# A nanobody against Campylobacter FtsE, mutation by mutation

The target was FtsE, a cell division ATP-binding protein from Campylobacter: MNSANVLNASNLTIAYNKEIVINNVNFSAYEGDFIFITGKSGSGKTTLLKSFFGEISDFDGNLHVLFKNMHNINNVELLKLRRKLGIIFQDYKLINELNVIENIALPLRIAGYKNEQIMNQVDILLKYIKLQHKAKKMPLELSGGEQQRIALARAIIHNPKIIICDEPTGNLDSHSADIIWQILNNGARNTFNSCIIVATHQIPKKIDFSYRHFQLESGELHEFA

The starting binder was a nanobody (VHH): QVQLVESGGALVQPGGSLRLSCAASGFTLGDYIMRWYRQAPGKEREWVAGIDDALDLISYEDSVEGRFTISRDDARNTVYLQMNSLKPEDTAVYYCAAVEILGLYGVTVYWGQGTQVTVSS

In silico complex, binder last:
Amino acid sequence: MNSANVLNASNLTIAYNKEIVINNVNFSAYEGDFIFITGKSGSGKTTLLKSFFGEISDFDGNLHVLFKNMHNINNVELLKLRRKLGIIFQDYKLINELNVIENIALPLRIAGYKNEQIMNQVDILLKYIKLQHKAKKMPLELSGGEQQRIALARAIIHNPKIIICDEPTGNLDSHSADIIWQILNNGARNTFNSCIIVATHQIPKKIDFSYRHFQLESGELHEFA
Amino acid sequence: QVQLVESGGALVQPGGSLRLSCAASGFTLGDYIMRWYRQAPGKEREWVAGIDDALDLISYEDSVEGRFTISRDDARNTVYLQMNSLKPEDTAVYYCAAVEILGLYGVTVYWGQGTQVTVSS
Repeated sequence: MNSANVLNASNLTIAYNKEIVINNVNFSAYEGDFIFITGKSGSGKTTLLKSFFGEISDFDGNLHVLFKNMHNINNVELLKLRRKLGIIFQDYKLINELNVIENIALPLRIAGYKNEQIMNQVDILLKYIKLQHKAKKMPLELSGGEQQRIALARAIIHNPKIIICDEPTGNLDSHSADIIWQILNNGARNTFNSCIIVATHQIPKKIDFSYRHFQLESGELHEFA
Repeated sequence: QVQLVESGGALVQPGGSLRLSCAASGFTLGDYIMRWYRQAPGKEREWVAGIDDALDLISYEDSVEGRFTISRDDARNTVYLQMNSLKPEDTAVYYCAAVEILGLYGVTVYWGQGTQVTVSS
């Protein structure tokens, strides 16, 4: 299978308050990739990921995401791009005023899908993540592992081309973390050929699928062979 | 402007019934997620029931499911909370809320002024 290049960074440099955080980074990601970017706290992992979904737009070098030039991307184009992305945060970022169904449904609701289409997909995902019995619960009634499975379901319901994960298991025990890895690899990567990019301190010991590994040190990125 | 006015709060006996109304103005009910919350003395405000028309979804907090029913009347732009089998633990100020979705990570919540429900022994 010929894999399309879905993200390309060339000599990417990002600074905050004149301090360089990402220094001359080169990075390419393809459909079906599973990528771990490791590094210590403060190495620039979160900053690098934020550039990939356009939260940081002031940078030097070149960055293309899904063939869009991220230099000077306007708000309309950025919203269209983000509809093709899934984003997973360490702290879940569920909306506490919405129940499980309503949180998972958000990407399709915002895109204007009809309720029948939305609810069919929500039901499929709830069964897949084994939380159908908690469908009408509010987020704060759930464990951290359950909240992260819901955030992951929200991130994948629209079949994104790229899923960007910032410490997706950082607050989870090992059992809950294993579930997240299997959903990312099986439920998104293998099913929809999504590109998975994960920032984490270290690669999980029990990974049984192929991946690419990059390490970020002092803003510089290096791929392991 | 979004405005919500609750009514129907009263003093009732345990086991009794009460129907709360939330008259909405400044928006169409179906455009927002409609909620009932309550706040007992000395406690935090807690969610009670909700109706999300865009998803055809009605939901309840566990302690009220089977006893409370949320409904709406589009002609009157009004949401109701039918409360049956009332218990002293249901004593609270009941608030209507309209939830506006701002995006994947945020909402704005518009609140009514509340209506007092007291279930006396």

The site combined hydrophobic and charged side chains from the target's helices, loops and strands. With each chain numbered sequentially, not by an antibody scheme, binder R35 in CDR1 formed a salt bridge with target E102, and binder D52 in CDR2 formed one with target R109. Binder L55 and L57 lay against the helical surface around target E102, while CDR3 reached across target I95, L106 and I110 to F89 and R154. The framework met target K137 and M138.

All structures and binding effects described here were computed rather than measured, and the predictions may be mistaken. Each trial was built on, and compared with, the best design up to that point, called the reference.

## Trial 1: I33Y + Y105S

I33Y + Y105S ranked far below the starting design. Binder I33 had rested against target R109, and binder Y105 against target F89 and R154, but neither replacement held a steady contact. The pose shifted, and binder L104 lost its backbone hydrogen bond to target R154. Added bulk at one position, a missing ring at the other, or both could have been responsible.

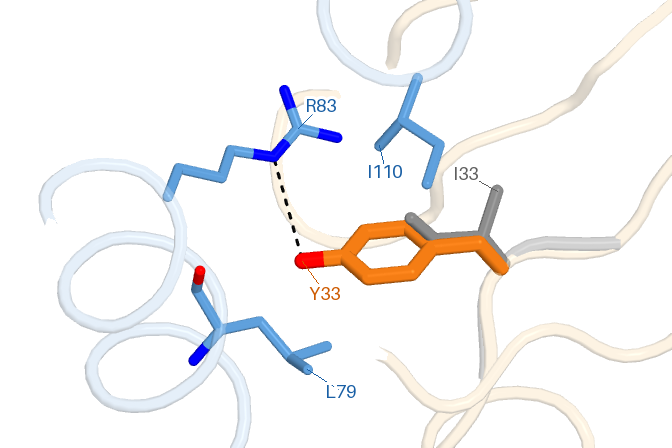
I33Y with target L79, R83 and I110, the old binder overlaid on the new pose (old side chain gray, new orange, target residues blue). Only one of the repeated predictions is pictured each time, with dashes for its possible hydrogen bonds; the discussion ignores those that don't recur across predictions.

## Trial 2: L57Q

With L57Q, the modelled interface deteriorated. The leucine had covered target I101 and E102, whereas glutamine kept only the I101 contact, and the backbone hydrogen bond from binder L104 to target R154 also disappeared. A polar amide was probably a poorer match for the hydrocarbon surface offered by an isoleucine and the stem of a glutamate.

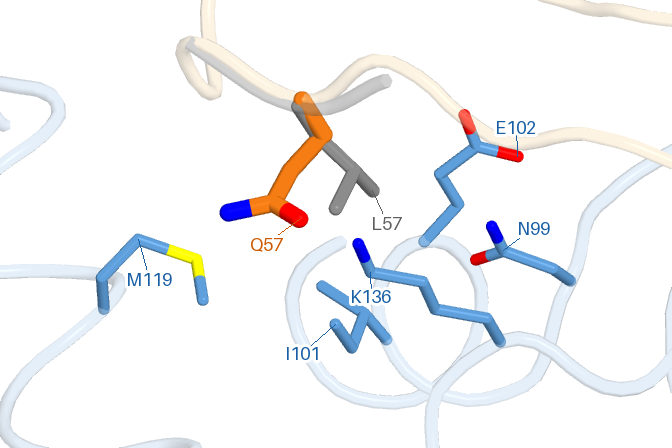
L57Q beside target N99, I101, E102, M119 and K136.

## Trial 3: L57D + V107M

The pair L57D + V107M ranked much lower. Binder L57 had touched target I101 and E102, and binder V107 target I95 and E97, but the mutant could not be placed reliably. Repulsion between the new aspartate and target E102 was plausible, although the longer methionine may also have interfered.

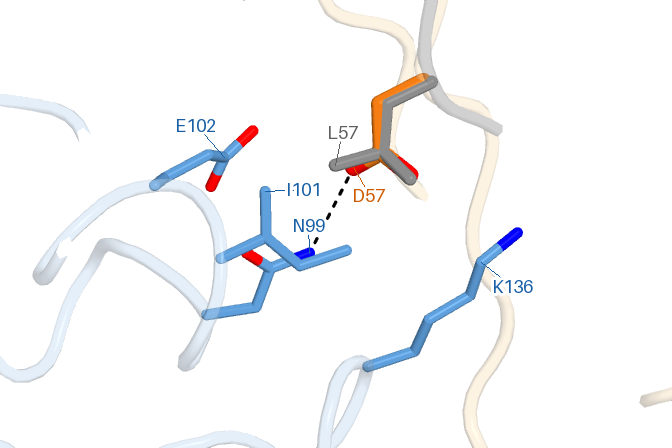
L57D with target N99, I101, E102 and K136.

## Trial 4: D52W + I58G

D52W + I58G caused a large deterioration in the modelled interface. Tryptophan spread over target E102, A105, R109 and N115, but the salt bridge to R109 was gone, and binder L55 lost its hold on target E102, A105 and I118. Binder G58 did not retain the backbone hydrogen bond to target K136. The indole may have displaced its neighbour, or glycine loosened CDR2; a new salt bridge between binder E65 and target K136 did not compensate.

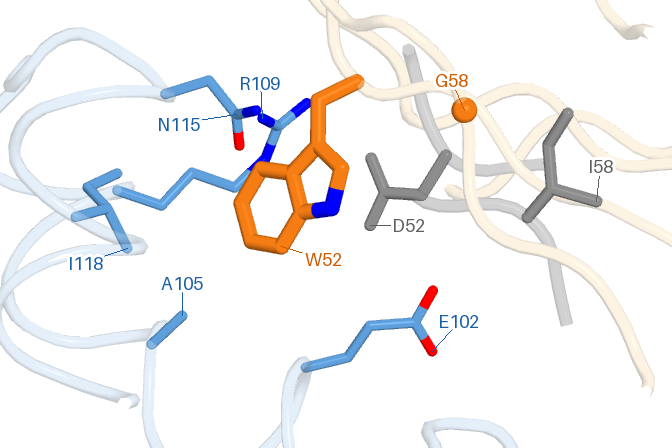
D52W + I58G with target E102, A105, R109, N115 and I118.

## Trial 5: I58L + L104I

The ranking was essentially unchanged by I58L + L104I, and the starting design remained the reference. Binder L58 preserved the backbone hydrogen bond to target K136. Binder I104, like the leucine before it, lay against target L106, P107 and I110 and made a backbone hydrogen bond to R154. Both exchanges moved a branch without altering size or hydrophobicity.

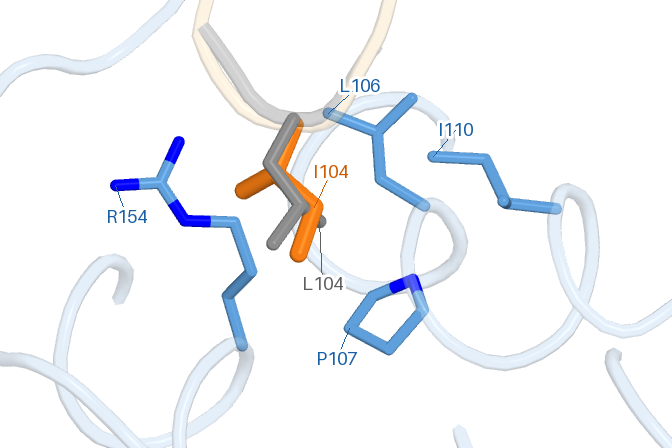
L104I among target L106, P107, I110 and R154.

## Trial 6: I33V + I58L

I33V + I58L ranked far lower, and the nanobody adopted a different pose. Binder residue 33 exchanged target R109 for I110, while binder residue 58 lost its bond to target K136. Since the previous trial had tolerated I58L, the shorter valine was the likelier cause, but its effect was not isolated here.

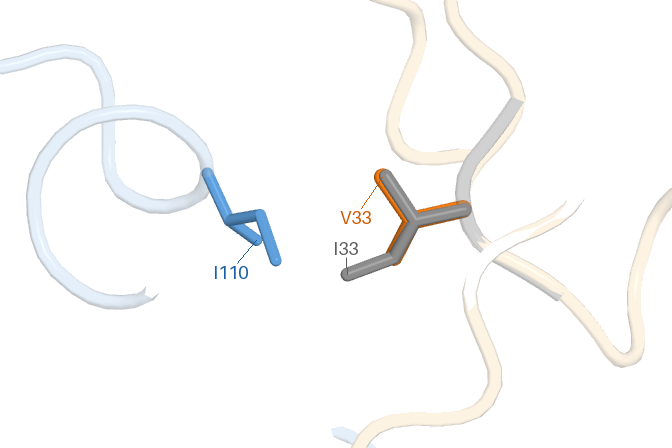
I33V with target I110, the old binder overlaid on the new pose.

## Trial 7: L55I + S59T

The modelled interface deteriorated sharply with L55I + S59T. Binder I55 kept target A105 and I118 but traded E102 for M119. Binder T59 still met target K136, yet the salt bridge between binder D62 and target K137 broke. Both mutations introduced a branch next to the backbone, which may have changed how CDR2 sat, and new contacts with target L98 and N115 did not make up the loss.

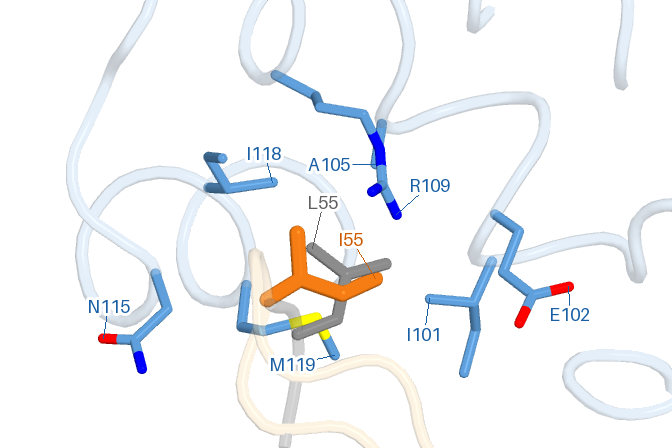
L55I with target residues including E102, A105, I118 and M119.

## Trial 8: D56N + L104I

D56N + L104I ranked higher and became the reference. Binder residue 56 shed its negative charge but only grazed target N115, before and after. Binder I104 kept the backbone hydrogen bond to target R154 and now leaned on that arginine instead of target L106, P107 and I110. L104I had brought no gain alongside I58L, and neither mutation could be credited alone.

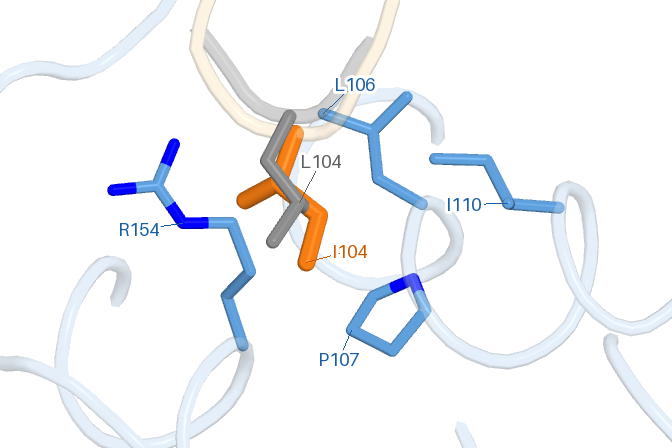
L104I beside target L106, P107, I110 and R154.

## Trial 9: I33L + Y105H

Against the new reference, I33L + Y105H ranked far lower. Binder residue 33 went from brushing target L98, E102 and R109 to resting on I110, and the histidine met target Y92 instead of F89 and R154. The pose shifted, breaking the backbone hydrogen bonds to target K136 and R154. The smaller, more polar ring may have anchored CDR3 poorly, although, as in trial 1, position 33 had changed too.

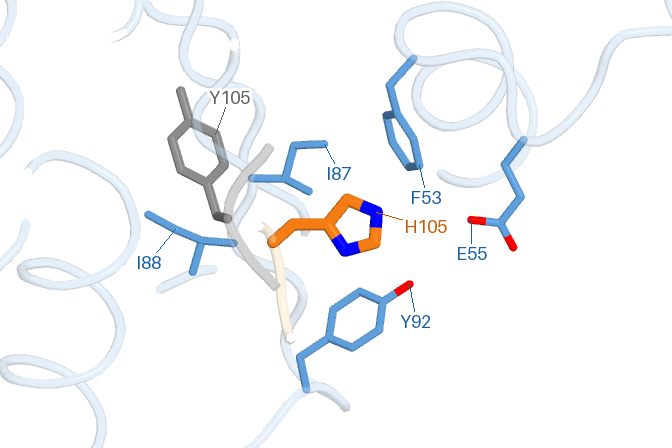
Y105H with target F53, E55, I87, I88 and Y92, the old binder overlaid on the new pose.

## Trial 10: I58W + Y105F

I58W + Y105F ranked below the reference. Phenylalanine retained the tyrosine's contacts with target F89 and R154 and added I87 and K93. Binder W58, however, only skimmed target K136 and no longer formed the backbone hydrogen bond. Losing that bond may have outweighed the wider aromatic contact, though removing the tyrosine hydroxyl could also have carried a cost.

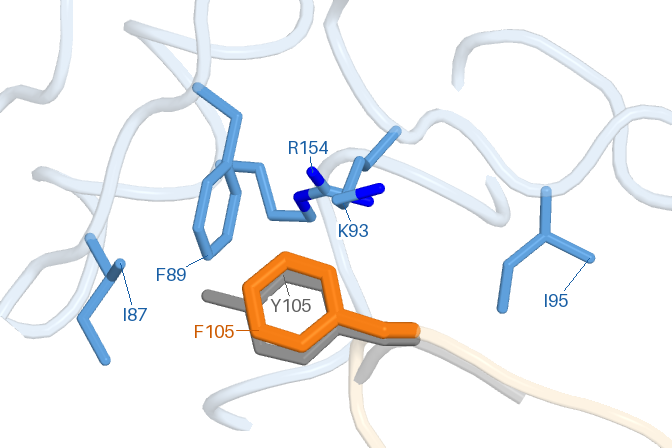
Y105F among target I87, F89, K93, I95 and R154.

## Trial 11: A54K

The modelled interface improved with A54K, which was carried forward alongside D56N + L104I. The CDR2 alanine had scarcely reached target R109 and N115. Lysine lay along target R109 and hydrogen-bonded to the backbone of target Y113. Its length probably made it acceptable beside an arginine, allowing the methylene groups to make contact while the charged tip reached a carbonyl oxygen.

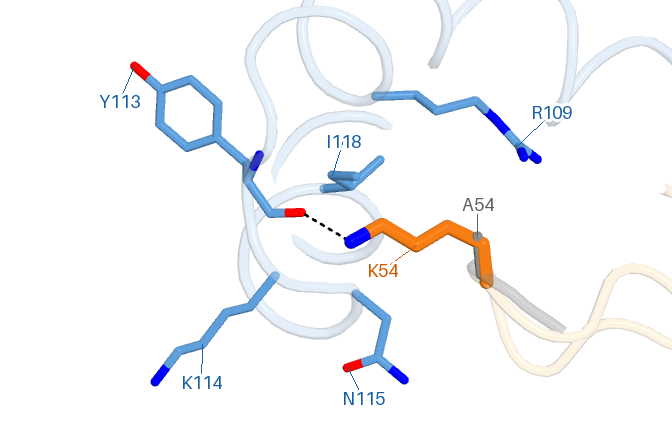
A54K with target R109, Y113, K114, N115 and I118.

## Trial 12: G103D

G103D ranked about level with the reference and was not kept. The CDR3 glycine had lightly touched target I95, L106 and I110, and aspartate remained just as peripheral, near I95 and I110. Binder I104 moved its side-chain contact from target R154 to L106 and I110. The added charge apparently found neither a partner nor an obstacle.

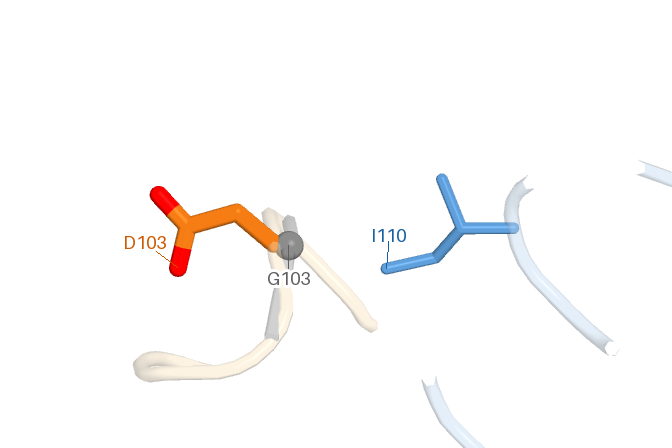
G103D beside target I110.

## Trial 13: I33K + D52Q

With I33K + D52Q, the design ranked far lower and had no dependable pose. In the reference, binder I33 had sat loosely by target L98, E102 and R109, and binder D52 had paired with that arginine. Removing the carboxylate while adding a positive charge nearby probably made the binder less hospitable to target R109, but the mutations were not tested separately.

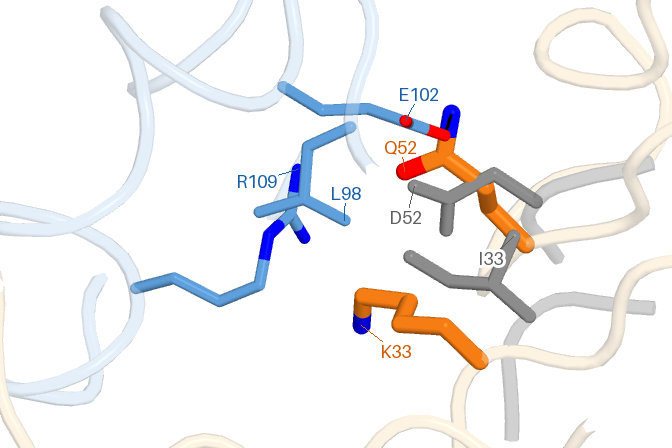
I33K + D52Q with target L98, E102 and R109.

## Trial 14: N56D + V99I

N56D + V99I improved the modelled interface and became the reference, restoring the original aspartate while keeping A54K and L104I. Binder residue 56 still only grazed target N115. In CDR3, the larger I99 brushed target E97 as well as L98, which valine had also approached. These faint contacts did not explain the gain or show which mutation supplied it.

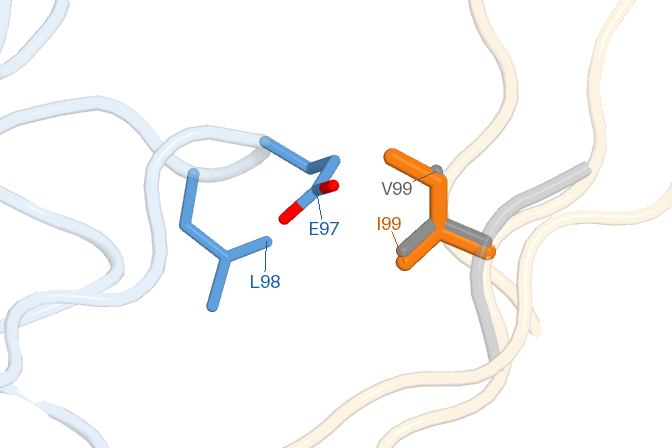
V99I beside target E97 and L98.

## Trial 15: I33V

On its own, I33V left the ranking about the same and was not adopted. Binder I33 had leaned on target R109 in this reference, whereas valine settled against target L98, as did binder I101. One nonpolar contact seemed to substitute for another.

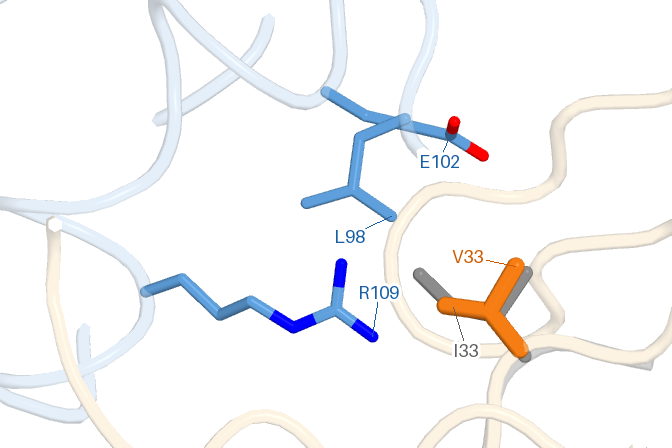
I33V among target L98, E102 and R109.

## Trial 16: I33V + G106E

The modelled interface held steady with I33V + G106E, so the reference stood. Valine again exchanged target R109 for L98, and glutamate, like the glycine it replaced, hardly met target I95. Binder I101 gained target L98 and binder I104 gained target L106 and I110, while binder V107 lost target E97. Position 106 appeared peripheral enough to accept a charge.

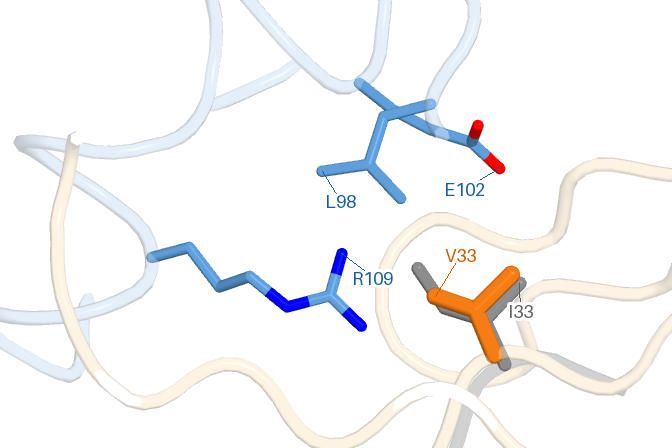
I33V with target L98, E102 and R109.

## Trial 17: I33V + I58L

I33V + I58L ranked on a par with the reference and was not retained. Binder V33 met target L98 in place of R109, and binder L58 kept the backbone hydrogen bond to target K136. The same pair had changed the pose and ranked far lower in trial 6, suggesting that the mutations acquired since then had made the pose more tolerant.

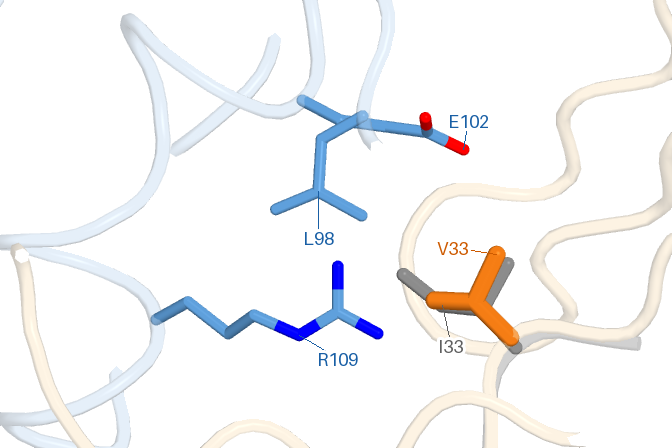
I33V beside target L98, E102 and R109.

## The resulting design and what the site favored

The best design, from trial 14, carried A54K + V99I + L104I, ranked far above the start and had a confidently predicted interface: QVQLVESGGALVQPGGSLRLSCAASGFTLGDYIMRWYRQAPGKEREWVAGIDDKLDLISYEDSVEGRFTISRDDARNTVYLQMNSLKPEDTAVYYCAAIEILGIYGVTVYWGQGTQVTVSS

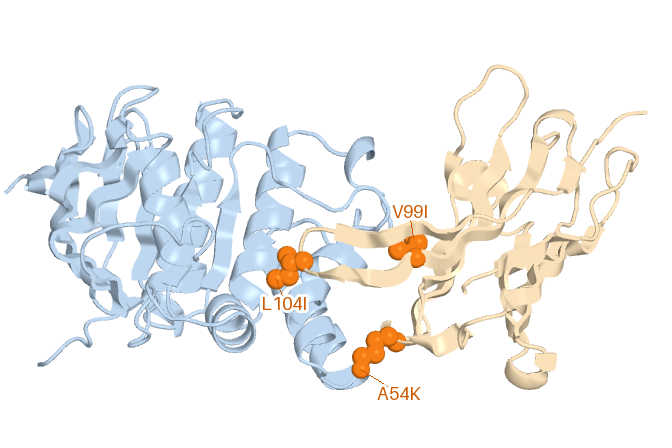
The whole final complex, with the target pale blue, the binder pale orange and side chains that differed from the start as orange spheres.

The predictions favored a binder that complemented the site's charges, with binder R35 facing target E102, binder D52 facing target R109, and binder D62 facing target K137. Lysine at binder position 54, reaching the backbone of target Y113, gave the only gain traced to a single mutation.

Around these, the predictions favored closely fitted nonpolar side chains: leucines at binder positions 55 and 57 on the helical surface, an aliphatic residue at 104, and tyrosine at 105 against target F89 and R154. The highest-ranking design also retained backbone hydrogen bonds from binder 58 to target K136 and from binder 104 to target R154. Isoleucine was the dependable choice at binder 33, where tolerance of valine depended on the background. Binder positions 103 and 106 accepted acidic residues without benefit.

The clearest change to avoid was a polar residue at binder 57. Paired mutations also argued, less directly, against replacing binder D52, shrinking the binder's Y105 ring, introducing bulk or charge at 33, placing glycine or tryptophan at 58, or adding branches near the backbone at 55 and 59.